# Editing a minibinder against a FUR family regulator

The target was a bacterial transcriptional regulator of the FUR family. All structures and effects on binding described here were predicted by computation, not measured.

Target sequence: MKLDKIEMEHRVENFIMQCRELRIKVTPQRIAIYKELSSTGEHPSAEIIYKKIKKYYPNISLTTIYRTLETFEKLGIISVANILHDAARYDANLNPHHHLVCVVCKRVEDFYDDSLSNLTIPEESLDNYKVLGYSIQLNGICKECQKKKS

Starting design: SEYERIKREYERIKRAYWAYRRENDPPDDDNDANESPAAQEQFFRYYRIYWNARYRYEQAMRRYYQ

Predicted structure:
Amino acid sequence: MKLDKIEMEHRVENFIMQCRELRIKVTPQRIAIYKELSSTGEHPSAEIIYKKIKKYYPNISLTTIYRTLETFEKLGIISVANILHDAARYDANLNPHHHLVCVVCKRVEDFYDDSLSNLTIPEESLDNYKVLGYSIQLNGICKECQKKKS
Amino acid sequence: SEYERIKREYERIKRAYWAYRRENDPPDDDNDANESPAAQEQFFRYYRIYWNARYRYEQAMRRYYQ
Repeated sequence: MKLDKIEMEHRVENFIMQCRELRIKVTPQRIAIYKELSSTGEHPSAEIIYKKIKKYYPNISLTTIYRTLETFEKLGIISVANILHDAARYDANLNPHHHLVCVVCKRVEDFYDDSLSNLTIPEESLDNYKVLGYSIQLNGICKECQKKKS
Repeated sequence: SEYERIKREYERIKRAYWAYRRENDPPDDDNDANESPAAQEQFFRYYRIYWNARYRYEQAMRRYYQ
């Protein structure tokens, strides 16, 4: 799912503010890497991001991409969504969203539903807690694993 | 325990990796294209050791607390 320009500008502004709070330098390359990760719902690997960024910054090295993504993850700016075949997959969407998890193959897919994102929790059940948010994980068996009996 | 052994090894490798990063990361400008092939190869050697250890630790942790 692609973001429109206004949402992207807000995410970039938040990214810059996070960098300043964490006292890391904001460079054009770092902004471009963050934008590329934020513009996709596919949870790309470092190599996929590298191929896209190299079109705009031909002298960028693969090591710069790897170091930048690890720094972003260490500082909480992005997360590792999955490790597949020795490659980390990254997700810039730190907002609560729901996941479909296959309990057989362990794939994780994003899941969006307006009604499930707006649940009302009774206050008497939470009178000792200030609720900051929630997310829903649905555990099941994906179509491919359903076809593989046993 | 095997979990505790894997955890200690991961923590040792993690400390070594981030110490390496602190001492060897290029400046924050975008001139790191001048990094030598040997320096890039060294980075990926450390990177693979760290991520292998992290993966092993995460798998061991899931088994231990399951």

The 66-residue binder had two helices joined by a long acidic loop, and sat mainly against the target helix spanning L62 to K74. From its first helix, Y17, W18 and R21 converged on target E70, while acidic loop residues formed salt bridges with target R30 and R67. In its second helix, F43, F44 and Y47 gathered around target Y66, R54 paired with target E73, and W51 and Y55 reached I83 on a target strand.

## 1. W18E and E35Y

Binder W18 lay against target E70 and K74, while E35, in the loop, hydrogen-bonded to target T63 and paired with R67. Together, the edits were predicted to impair binding. E18 only grazed target K74, Y35 found no stable partner, and the binder shifted position. Either loss could have been responsible.

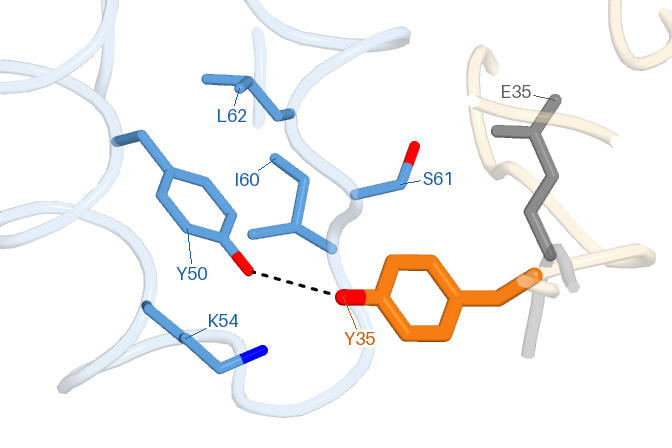
E35Y near target I60, S61 and L62, with the old binder overlaid on the new pose, the old side chain gray, the new one orange and target residues blue. Dashes in these pictures mark polar contacts in a single prediction; the description keeps to bonds found in a majority of the models.

## 2. E35F and Y50E

This design replaced E35, the partner of target T63 and R67, and Y50, which brushed target E70 from the second helix. It was expected to be a weaker binder. F35 rested on the same partners without the polar bonds, and E50 put a negative charge near target E70. The lost salt bridge and new repulsion may both have contributed.

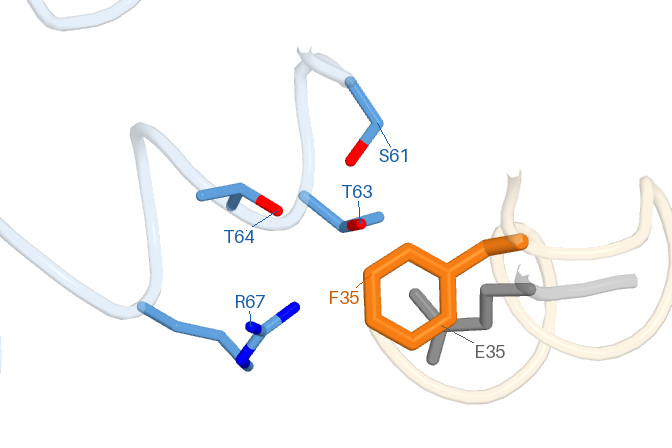
E35F beside target S61, T63, T64 and R67.

## 3. R21M

Binder R21 formed a salt bridge with target E70 and hydrogen bonds to target T71 and the R67 backbone. With methionine there, the design was predicted to bind more weakly. M21 retained only packing against target R67, suggesting that a nonpolar chain could not replace arginine's polar network.

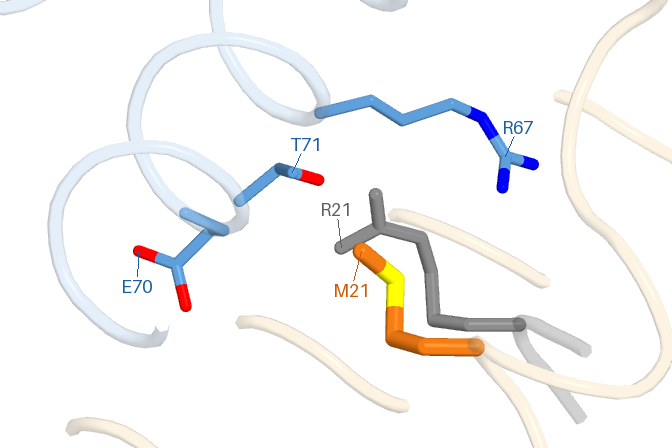
R21M with target R67, E70 and T71.

## 4. Y47H

In the second helix, Y47 leaned on target Y66 and E70. Histidine was predicted to improve binding, and the edit was carried forward. H47 stayed against target Y66 and hydrogen-bonded to E70, so the smaller polar ring probably suited this junction of aromatic and acidic surfaces.

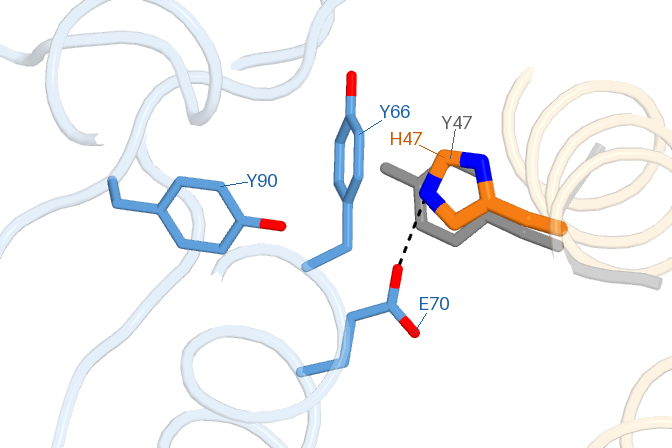
Y47H with target Y66, E70 and Y90.

## 5. R54Y

Further along that helix, R54 paired with target E73 and now also touched I83. The edited design was predicted to bind far more weakly than the best design so far. Y54 preserved the contact with target I83 but lost the salt bridge, pointing to charge as the important feature.

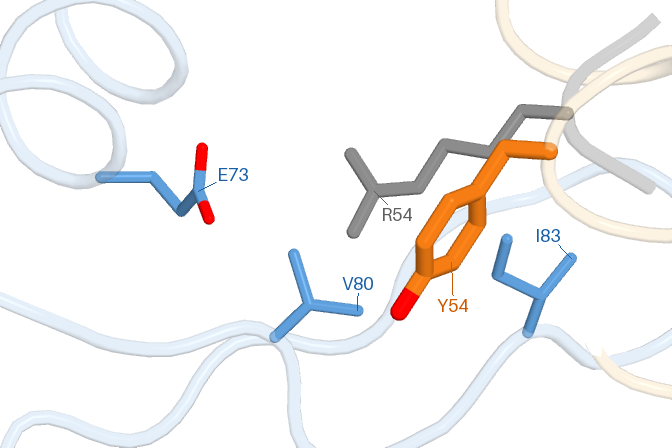
R54Y with target E73, V80 and I83.

## 6. D32G and W51F

In the best design so far, loop residue D32 only skimmed target N59 and I60. Binder W51 hydrogen-bonded to target E70 and contacted I83 and A88. The new design was expected to be a stronger binder, and both edits were kept.

F51 settled against target I83 and H85 through A88. G32 made little contact, but its neighbor N31 gained a backbone-to-backbone hydrogen bond with target S61. Glycine's flexibility may have helped the loop fit, or the smaller ring may have suited the strand patch.

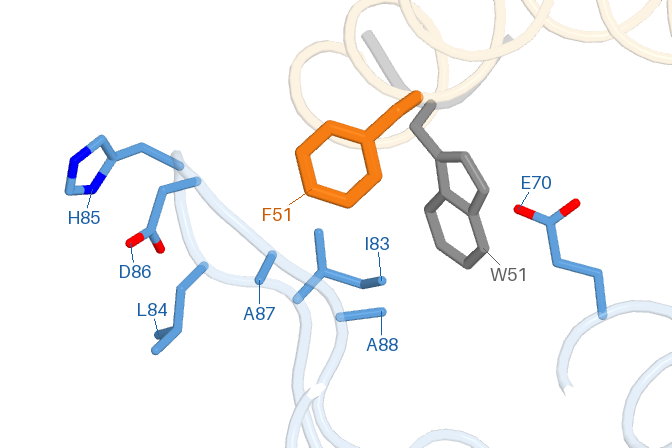
W51F with target E70 and I83 through A88.

## 7. N31D and F51W

Binder N31 touched target I60 and bonded through its backbone to S61 and T64, while F51 covered the patch around target I83. Predicted binding was about unchanged, and neither edit was kept. D31 maintained the backbone bonds. W51 regained its hydrogen bond to target E70 but covered less of the patch, possibly an even trade.

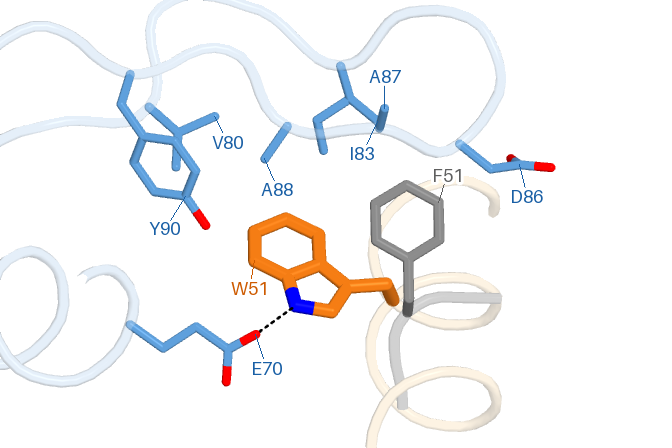
F51W with target residues including E70, I83 and A88.

## 8. N31D

The loop edit was next made alone, at the contact with target I60, S61 and T64. This design was predicted to bind about as tightly as the best design so far and was set aside. D31 preserved the backbone bonds, which probably depended little on the side chain. Compared with design 7, this implied that tryptophan and phenylalanine were similarly acceptable at position 51.

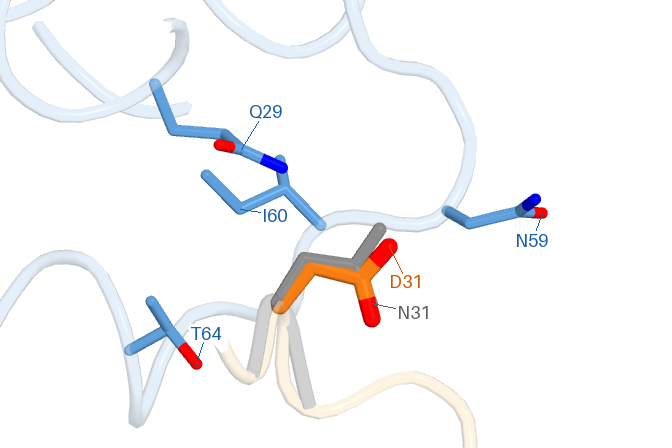
N31D with target Q29, N59, I60 and T64.

## 9. F44Y and F51M

Both rings projected from the second helix, F44 onto target L62, T63 and Y66, and F51 onto the target's I83 patch. Weaker binding was predicted for the pair. Y44 lost target L62, and M51 reached only I83. Reduced nonpolar packing was a likely cause, though neither edit was tested alone.

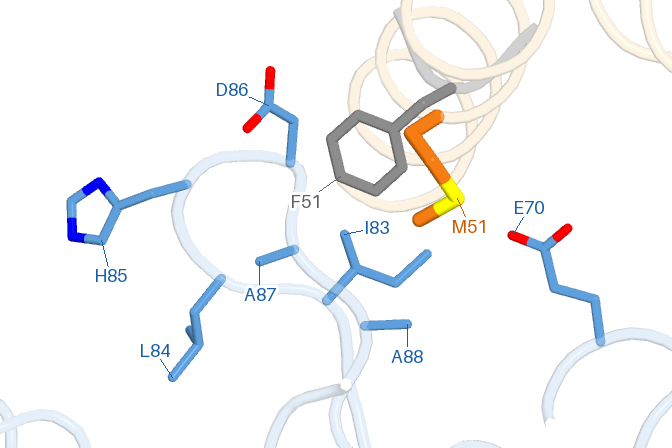
F51M with target E70 and I83 through A88.

## 10. D29G and Y64H

Loop residue D29 formed a salt bridge with target K25, whereas Y64, near the binder's end, had no lasting target contact. The design was predicted to bind more tightly and became the best design so far. G29 only brushed target T27 and R30, and H64 stayed off the interface. The contacts did not explain the gain.

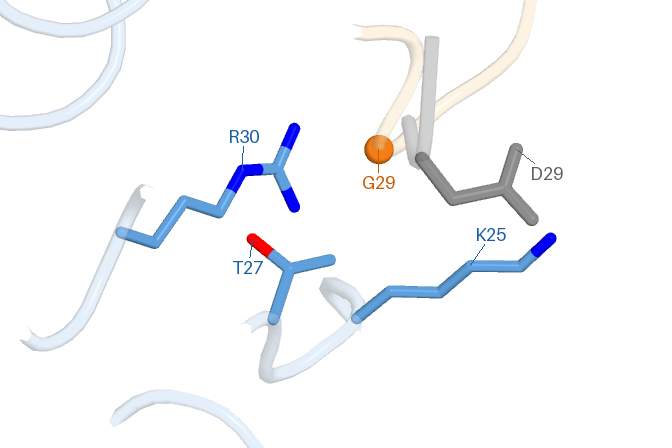
D29G with target K25, T27 and R30.

## 11. F43L

From the second helix, F43 nestled among target T63, Y66 and R67. Leucine was predicted to impair binding severely. L43 touched target L62, T63 and Y66 in a shifted pose, and binder Y17 and W18 lost their packing against target E70. The larger, flat ring apparently helped position the whole binder.

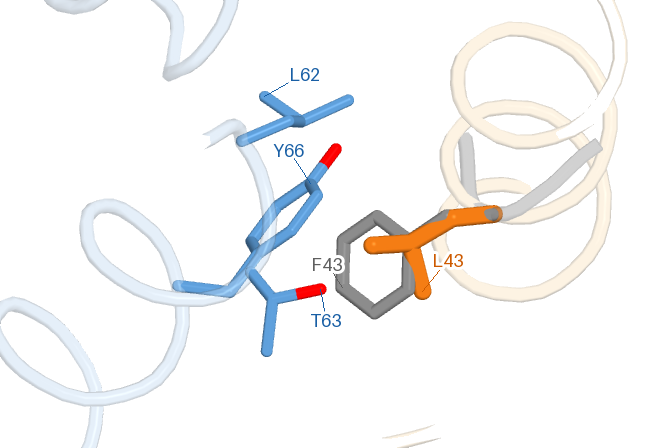
F43L with target L62, T63 and Y66, the old binder overlaid on the new pose.

## 12. Y17H and Q40V

Binder Y17 lay against target E70 and hydrogen-bonded to it, while Q40, in the second helix, touched target T63. The edits made little difference to predicted binding and were not retained. H17 kept the hydrogen bond and V40 the packing, which may explain the tolerance.

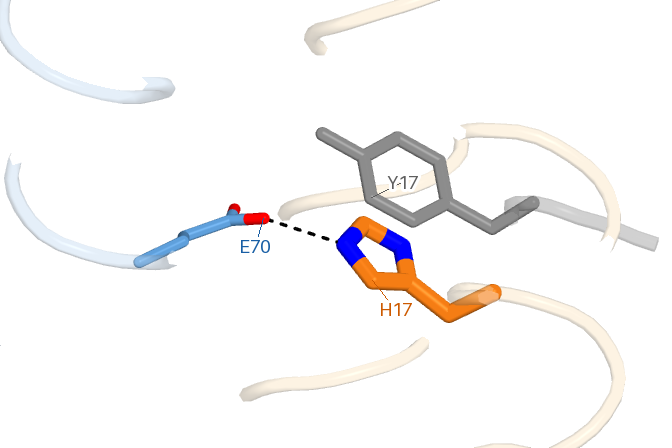
Y17H beside target E70.

## 13. F51R

Binder F51 spanned target I83 and H85 through A88. The arginine version was expected to be a weaker binder. R51 made only glancing contact with target Y66 and D86, suggesting that a flexible, charged chain was a poor substitute for a ring on this partly nonpolar patch.

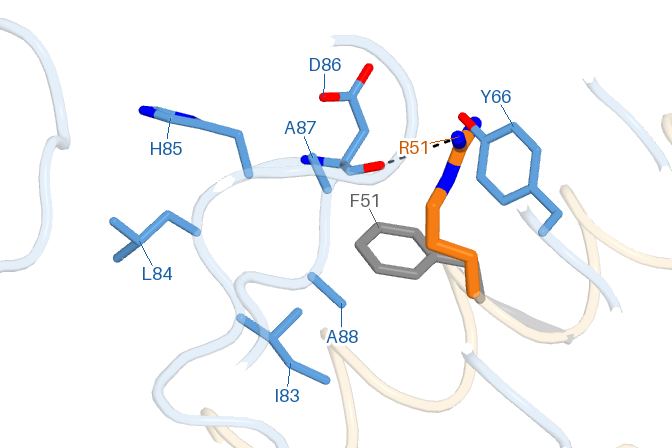
F51R with target Y66 and I83 through A88.

## 14. R21Y and F51K

Binder R21 linked target R67, E70 and T71, and F51 occupied the target's I83 patch. Replacing both was predicted to impair binding greatly. No reliable pose emerged, so new contacts could not be assigned. Disrupting two anchors at once was a plausible cause.

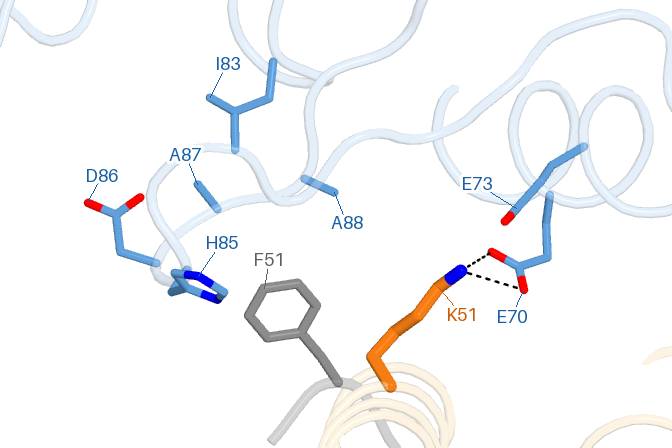
F51K with target residues including E70, E73, I83 and D86.

## 15. D25R and F44Y

Loop residue D25 paired with target R67, and binder F44 rested on target L62, T63 and Y66. This design was predicted to bind much more weakly, and its placement was uncertain. R25 might have repelled target R67, but F44Y had also appeared in design 9 and could have shared the blame.

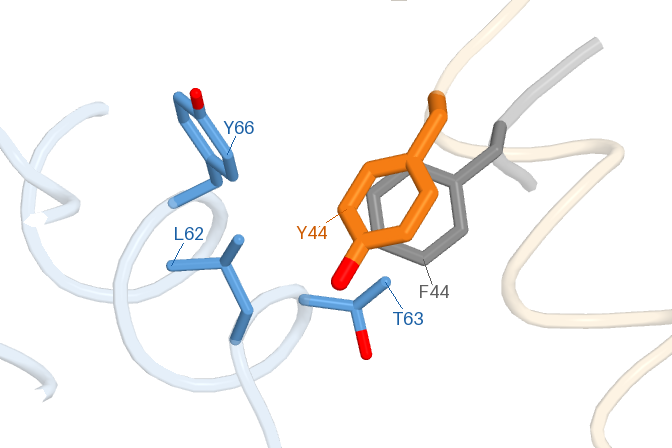
F44Y with target L62, T63 and Y66.

## 16. R21D and F51Y

These edits reversed the charge of R21, the partner of target E70, and added a hydroxyl to the ring on the target's I83 patch. A far weaker binder was expected. The complex could not be modelled with confidence. Repulsion between D21 and target E70 was plausible, but the effect of Y51 could not be separated.

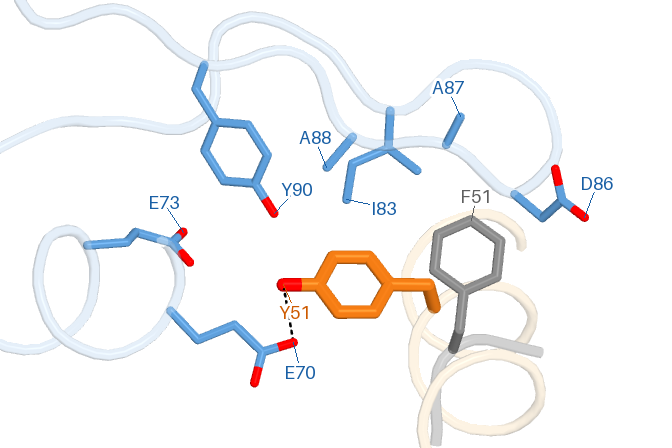
F51Y with target residues including E70, I83, D86 and A88.

## 17. H47Y and F51W

Two starting residues were restored, replacing H47, which contacted target Y66 and hydrogen-bonded to E70, and F51, on the target's I83 patch. The combination was predicted to impair binding. Y47 lacked the hydrogen bond, while W51 bonded to target E70 and lay against V80 and I83. Designs 4, 7 and 8 suggested that losing histidine was the likelier cause.

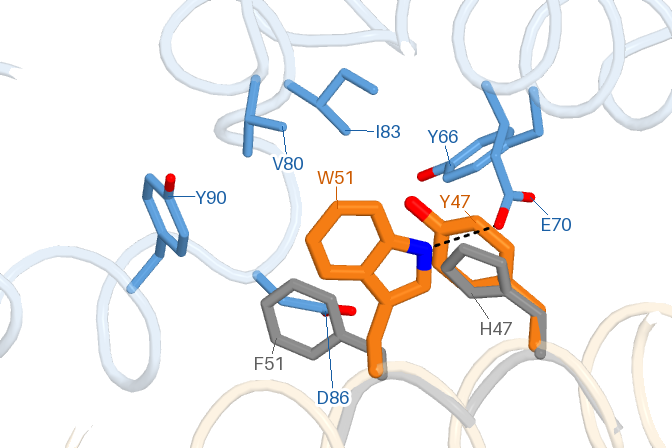
H47Y and F51W with target residues including Y66, E70, V80 and I83, the old binder overlaid on the new pose.

## The final design

Design 10 was the best overall. It carried D29G, D32G, Y47H, W51F and Y64H, had a confidently modelled interface, and was predicted to bind far more tightly than the starting design.

Final sequence: SEYERIKREYERIKRAYWAYRRENDPPDGDNGANESPAAQEQFFRYHRIYFNARYRYEQAMRRHYQ

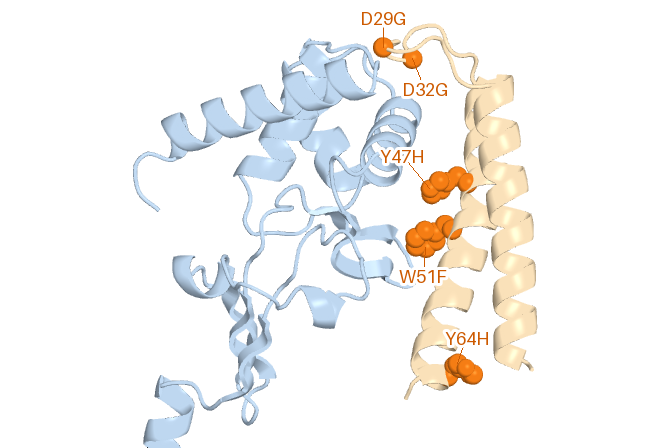
The final complex, with the target pale blue, the binder pale orange and side chains that differ from the start shown as orange spheres.

## What this target wants from a binder

The predictions favored aromatic packing flanked by complementary charges. Binder F43 and F44 covered the target helix around T63 and Y66, W18 lay against target E70 and K74, and phenylalanine or tryptophan at 51 covered target I83. Arginines at binder positions 21 and 54 matched target E70 and E73, and histidine at 47 combined ring packing with a hydrogen bond to target E70.

In the favored loop, acidic D25, D28 and E35 faced the target's arginines, while the backbone bonded to target S61 and T64. Glycines at 29 and 32 accompanied predicted gains, though neither was tested alone. Binder positions 17, 31 and 40 tolerated edits that preserved their main contacts.

The predictions argued against replacing either anchoring arginine, shrinking F43 to leucine, or putting a positive charge at 51. With less certainty, because the edits came in pairs, they also disfavored removing the acids facing target R67, adding acids near target E70, and placing tyrosine at binder position 44.